Student: The surface this nanobody covers is a largely helical patch on a helix-turn-helix domain protein from Clostridiaceae, with both charged and hydrophobic side chains.

The target sequence: MAWLLLKAASRKTGHPEHRLRQWCKQKKIRFNMAGNRYIINDEWLDEDLEKMALENIKPQNNKNEYGKLRKINA

The starting nanobody: QVQLQESGGGLVQPGGSLRLSCAASGRTSGLRAMGWFRQAPGKGREFVASIGALGLLTDYTDSVKGRFTISRDNAKNTMYLQMNNLKPEDTATYYCARGMLLLGRFIEENVEHWGQGTQVTVSS

Co-folded model of the target and the binder:
Amino acid sequence: MAWLLLKAASRKTGHPEHRLRQWCKQKKIRFNMAGNRYIINDEWLDEDLEKMALENIKPQNNKNEYGKLRKINA
Amino acid sequence: QVQLQESGGGLVQPGGSLRLSCAASGRTSGLRAMGWFRQAPGKGREFVASIGALGLLTDYTDSVKGRFTISRDNAKNTMYLQMNNLKPEDTATYYCARGMLLLGRFIEENVEHWGQGTQVTVSS
């Protein structure tokens, strides 16, 4: 188990830090705070990102297009 | 300290089927994406298929789409690759891999643990 600063999480996932921070603020990614810095648990990060991708490719009027990169086998 | 053990490889005729399994053991902290890479003799290792930690997100290289199906059973810490309509060009050593996705893709650089590989040979 490792808690990642946004820079490390960005390097591992390819998502920009500002996007990861935004998703934390929107409660889409679980996180904690170390002082005033965001930290993300690497055990949960892929899970949370996968849940968001599922929501983006559901048949809804959602303008986020990130789900175009993956198909869901649910 | 995660160990990955592949099984299900073998020799099969063109058009045949095989099911590969990859059992994860050891101290697994949290769920991870898993996938299969393959390497034919004299070639680089290439991505075949991946499945997200929850089993909801899958990806395939173009040459196997419609023929291969990846799945996982998290209660058994096991991932599967059903390979149908096998062709001679599918002949390779297949490696199980476990790691994190990069923008939803499973790349070798993000692999944390590798299996030792299982041979799949498609020949008359």

How should I read the results?

Tutor: Every structure and every statement about binding here comes from computation, not experiment. Numbering runs sequentially along each chain rather than following an antibody scheme. Each step alters the baseline, the best nanobody so far. The starting design has no reliably predicted binding position.

Student: What does p.Arg105Leu do in CDR3?

Tutor: It ranks about the same. Leucine removes a positive charge but finds no consistent partner on the target, so the baseline stays.

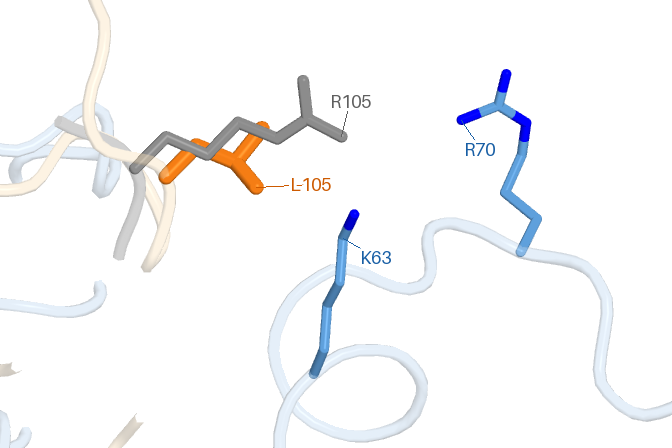
The p.Arg105Leu substitution with target Lys63 and Arg70; close-ups show the old side chain gray, the new one orange and target residues blue. Dashes in these pictures mark polar contacts in a single prediction; the text goes by what most predictions agree on, which may be fewer bonds.

Student: And p.Leu57Thr in CDR2?

Tutor: Predicted affinity holds level. With this smaller, more polar side chain the placement remains uncertain, and leucine is kept.

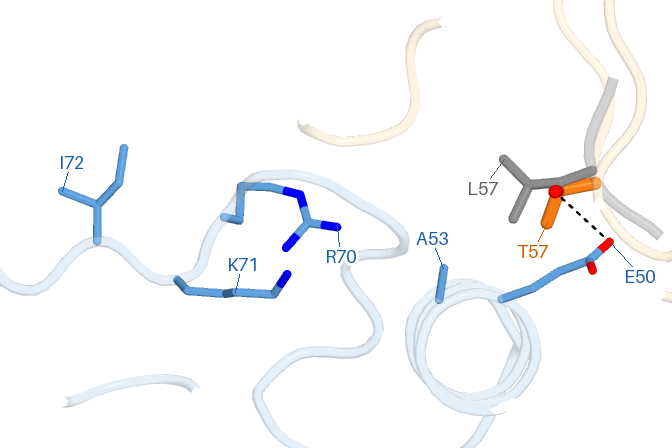
The p.Leu57Thr substitution with target Glu50, Ala53 and Arg70 to Ile72.

Student: What about p.Gly30Ala in CDR1?

Tutor: Computed binding is essentially unchanged. Alanine restricts the backbone more than glycine, but the nanobody still does not settle, and the baseline stands.

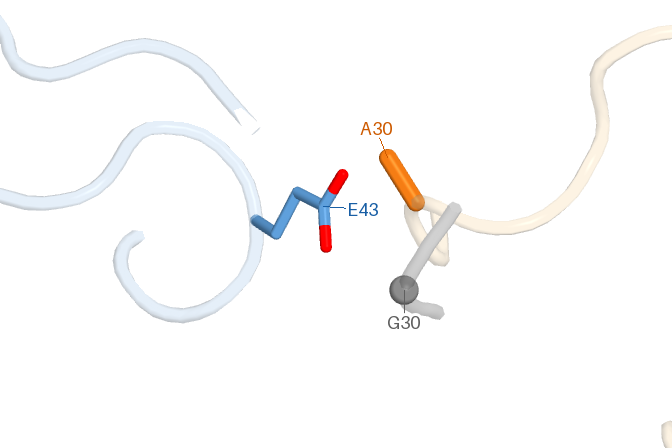
The p.Gly30Ala substitution with target Glu43.

Student: How does p.Leu103Arg fare in CDR3?

Tutor: It ties with the baseline in silico and is not adopted. A long, positive side chain replaces a hydrophobic one, with no dependable contacts to compare.

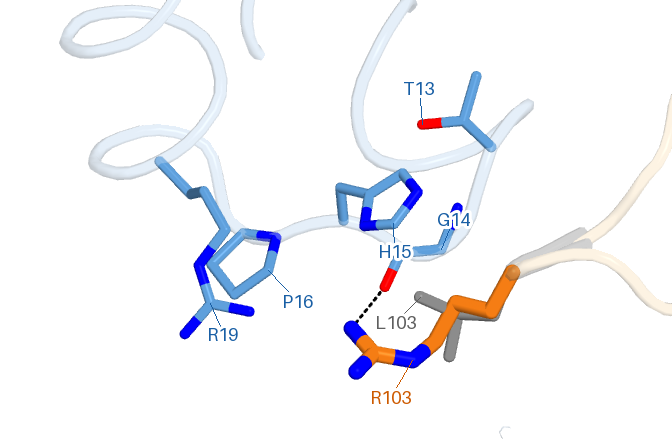
The p.Leu103Arg substitution with target Thr13 to Pro16 and Arg19.

Student: And p.Leu31Met in CDR1?

Tutor: The ranking hardly moves. Methionine is similarly hydrophobic and more flexible, but the complex stays ill defined, so leucine remains.

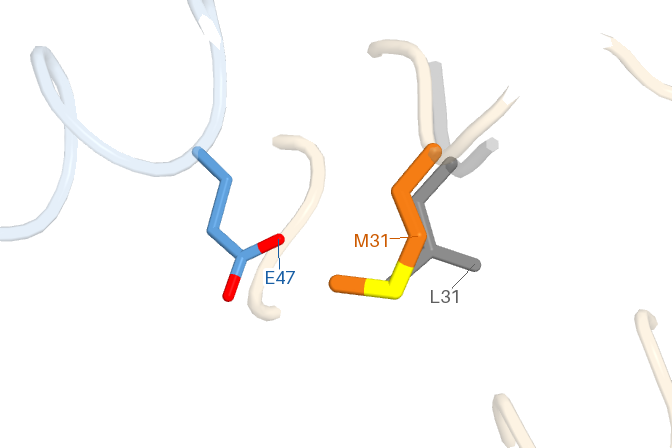
The p.Leu31Met substitution with target Glu47.

Student: What about p.Leu31Phe at the same position?

Tutor: It too matches the baseline in silico and is set aside. The aromatic ring leaves the docking unresolved, so neither replacement reveals a preference here.

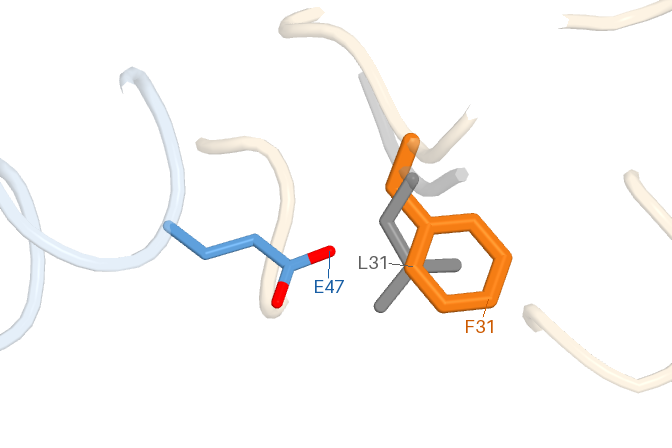
The p.Leu31Phe substitution with target Glu47.

Student: What happens with p.Gly30Asp?

Tutor: Predicted affinity falls, and glycine stays. Since alanine is tolerated, the negative charge may be unwelcome near an acidic surface. That is a guess, as there are no trustworthy contacts to explain it.

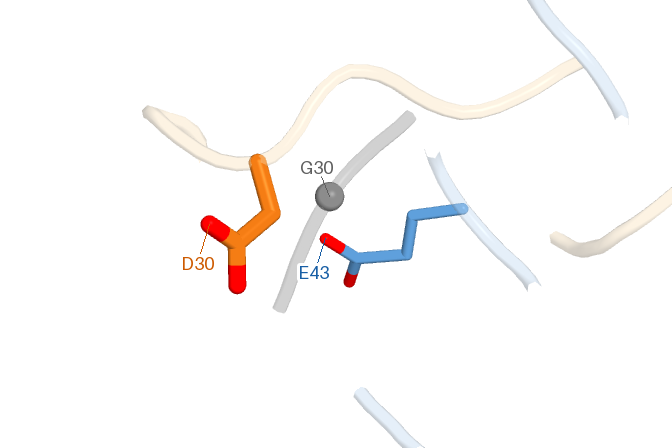
The p.Gly30Asp substitution with target Glu43.

Student: And p.Asp59Trp in CDR2?

Tutor: It ranks no higher or lower to speak of. Trading an acid for a large ring brings no clear binding position, so we still have the starting sequence.

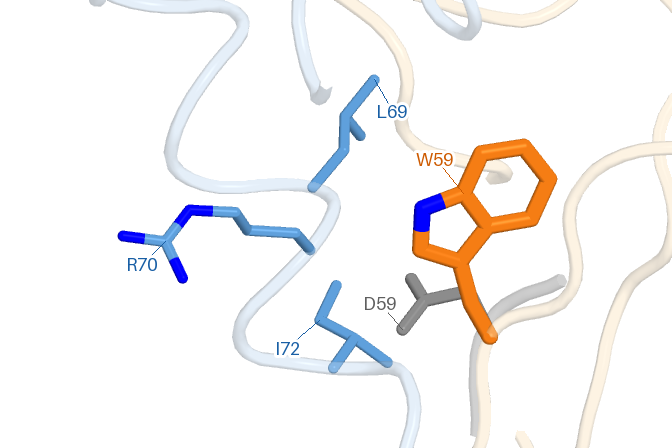
The p.Asp59Trp substitution with target Leu69, Arg70 and Ile72.

Student: What does p.Gly104Phe do in CDR3?

Tutor: Computed binding goes up sharply, making this the new baseline. The nanobody now takes a defined position, with the ring resting against target His15, Leu49 and Ala53. Glycine has no side chain to offer, whereas phenylalanine can cover this largely nonpolar patch and probably anchors the loop.

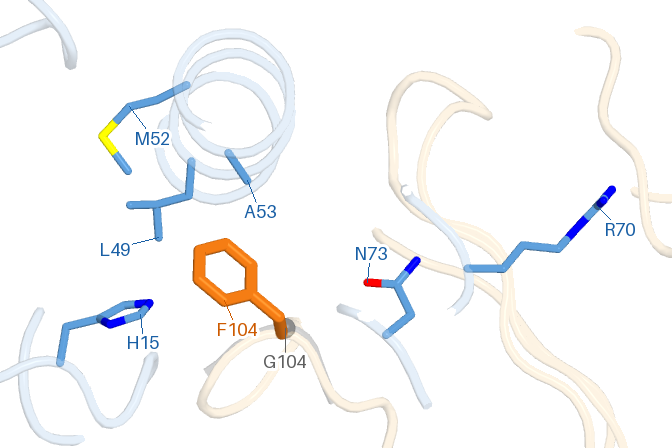
The p.Gly104Phe substitution with target His15, Leu49, Met52, Ala53, Arg70 and Asn73.

Student: On that baseline, what about p.Leu101Glu in CDR3?

Tutor: It ranks far worse and is dropped. The binder's Leu101 makes a backbone hydrogen bond to target Asp46, but with glutamate the defined placement disappears. A likely reason is repulsion from bringing one acid so close to another.

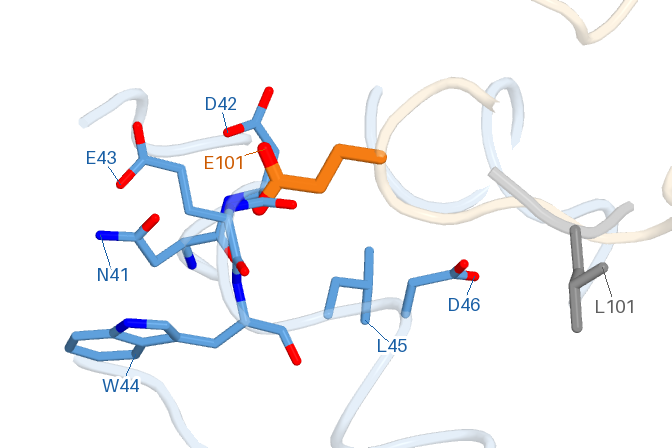
The p.Leu101Glu variant laid onto the earlier design's pose, with target Asn41 to Asp46.

Student: And p.Leu56Asp in CDR2?

Tutor: Predicted affinity falls steeply, so leucine is retained. It lies against target Glu50 and Leu54, with a backbone hydrogen bond to Glu50. With aspartate, no reliable complex emerges. The shorter side chain presumably gives up hydrophobic contact while putting negative charge beside that glutamate.

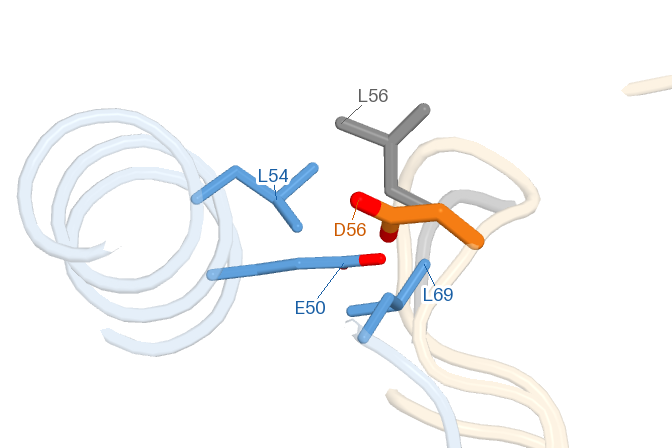
The p.Leu56Asp variant laid onto the earlier design's pose, with target Glu50, Leu54 and Leu69.

Student: How does p.Leu103Ile compare?

Tutor: It underperforms in silico and is not kept. Leucine pairs its backbone with that of target Thr13 through a hydrogen bond, and touches Gly14 and His15 in the adjoining loop. Isoleucine keeps the bond and Gly14 but loses His15. Branching nearer the backbone may fit this spot less well.

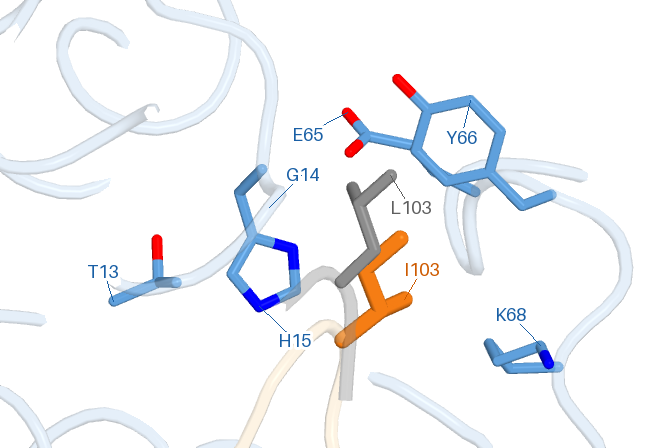
The p.Leu103Ile substitution with target Thr13 to His15, Glu65, Tyr66 and Lys68.

Student: What about p.Leu102Phe, next door in CDR3?

Tutor: This one ranks higher and becomes the baseline. Both side chains sit against target Thr13 and Gly14, so the partners alone do not explain the gain. A flat ring may cover the exposed backbone around that glycine more fully.

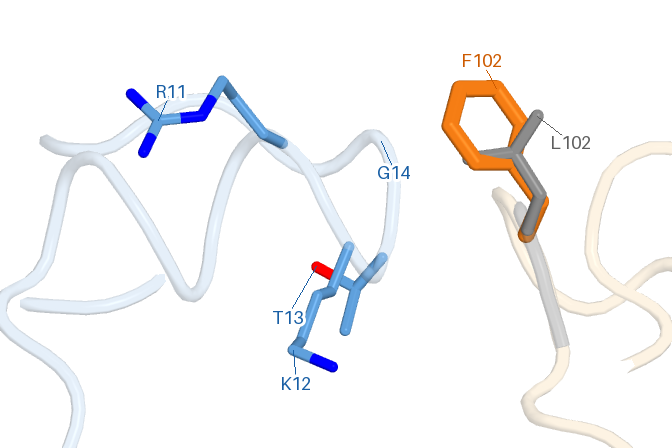
The p.Leu102Phe substitution with target Arg11 to Gly14.

Student: And p.Leu103Pro?

Tutor: Computed binding goes down a long way, so the baseline is unchanged. Proline still touches target His15 but loses Gly14 and the backbone bond to Thr13. Elsewhere, the binder's Phe102 picks up target Lys12, while its Leu101 loses the bond to Asp46. Proline lacks an amide hydrogen and constrains the backbone, which probably disturbs the loop beyond the single residue.

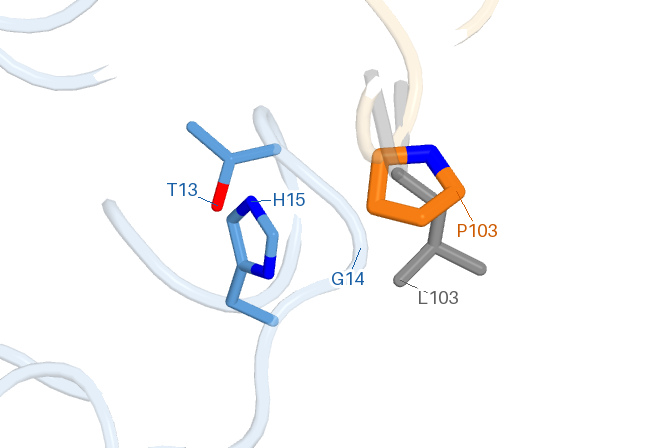
The p.Leu103Pro substitution with target Thr13, Gly14 and His15.

Student: Does the arginine tried there earlier tell us anything?

Tutor: Little, because that comparison comes before the nanobody has a defined position.

Student: Then what does p.Phe104Ile do?

Tutor: It ranks much lower, and phenylalanine stays. Where the ring meets target His15, Leu49 and Ala53, isoleucine holds no lasting contact, and the nanobody shifts. Binder Leu56 now touches target Lys51, and binder Leu101 touches Asp42 and Glu43. However, binder Arg32 loses its salt bridge and hydrogen bond to target Asp42, and binder Ala33 loses its backbone bond to Asp46. Together with the glycine result, this suggests the site needs the reach and breadth of a ring, beyond mere hydrophobicity.

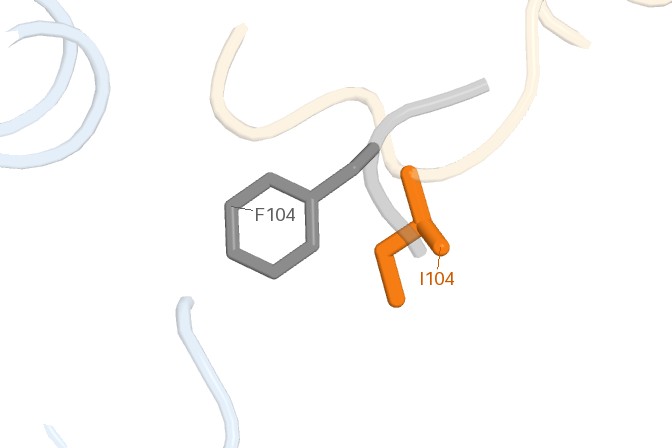
The p.Phe104Ile substitution, with the old binder laid onto the new pose and no target residue close enough to draw.

Student: What about p.Ala33His in CDR1?

Tutor: It outperforms the baseline in silico by a wide margin and is carried forward. Alanine offers only a backbone hydrogen bond to target Asp46. Histidine keeps that, adds a side-chain hydrogen bond to the same aspartate, and nestles against Asp46 and Glu50. A ring that can donate hydrogen bonds plausibly suits this acidic helix face. Elsewhere, binder Leu31 gains contact with target Glu47, binder Leu101 with Leu49, and binder Phe104 with Trp23, while binder Met100 leaves target Lys12. The benefit may therefore include better overall seating.

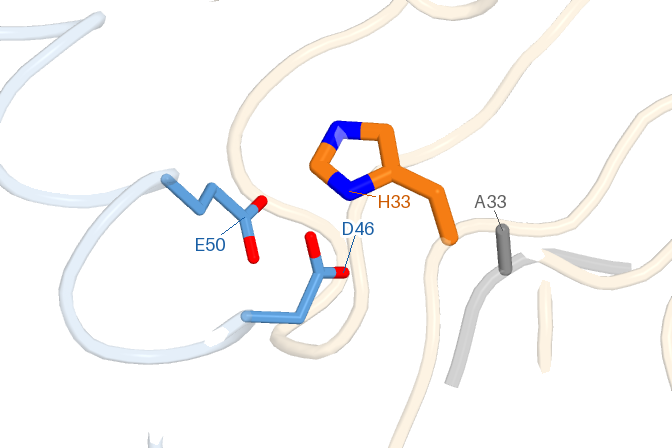
The p.Ala33His substitution with target Asp46 and Glu50.

Student: Which design comes out best?

Tutor: The one carrying p.Ala33His + p.Leu102Phe + p.Gly104Phe. It ranks far better than the start, and its interface is predicted with confidence.

Its sequence: QVQLQESGGGLVQPGGSLRLSCAASGRTSGLRHMGWFRQAPGKGREFVASIGALGLLTDYTDSVKGRFTISRDNAKNTMYLQMNNLKPEDTATYYCARGMLFLFRFIEENVEHWGQGTQVTVSS

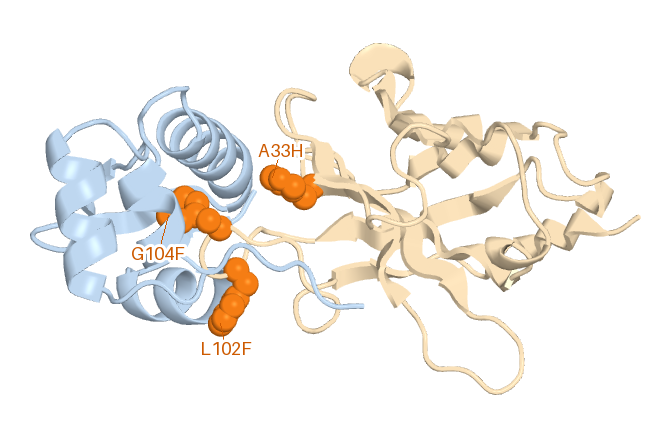
The whole final complex, with the target pale blue, the binder pale orange and side chains that differ from the start as orange spheres.

Student: So what does this target want from a binder?

Tutor: The predictions favor three features. First is an aromatic ring at binder position 104, against target His15, Trp23, Leu49, Met52 and Ala53. Hydrophobic Met100 and Leu101 on the binder also reach target Leu49.

Second is a close fit to the target's stretch from Lys12 to His15. Phenylalanine is preferred to leucine at binder position 102, and leucine is favored at 103, with its backbone bonded to target Thr13.

Third is a match for the acidic helix. Binder His33 bonds to target Asp46, and binder Arg32 forms a salt bridge with Asp42, though it also sits near the like-charged Lys12. In CDR2, the binder's Ala53, Leu54, Leu56 and Leu57 use their backbones to hydrogen-bond to target Glu50. Several of these contacts are never tested by substitution, so their individual worth is uncertain.

The predictions disfavor acids at binder positions 56 and 101, and more tentatively at 30. They also argue against isoleucine or proline at 103, and against giving up the ring at 104.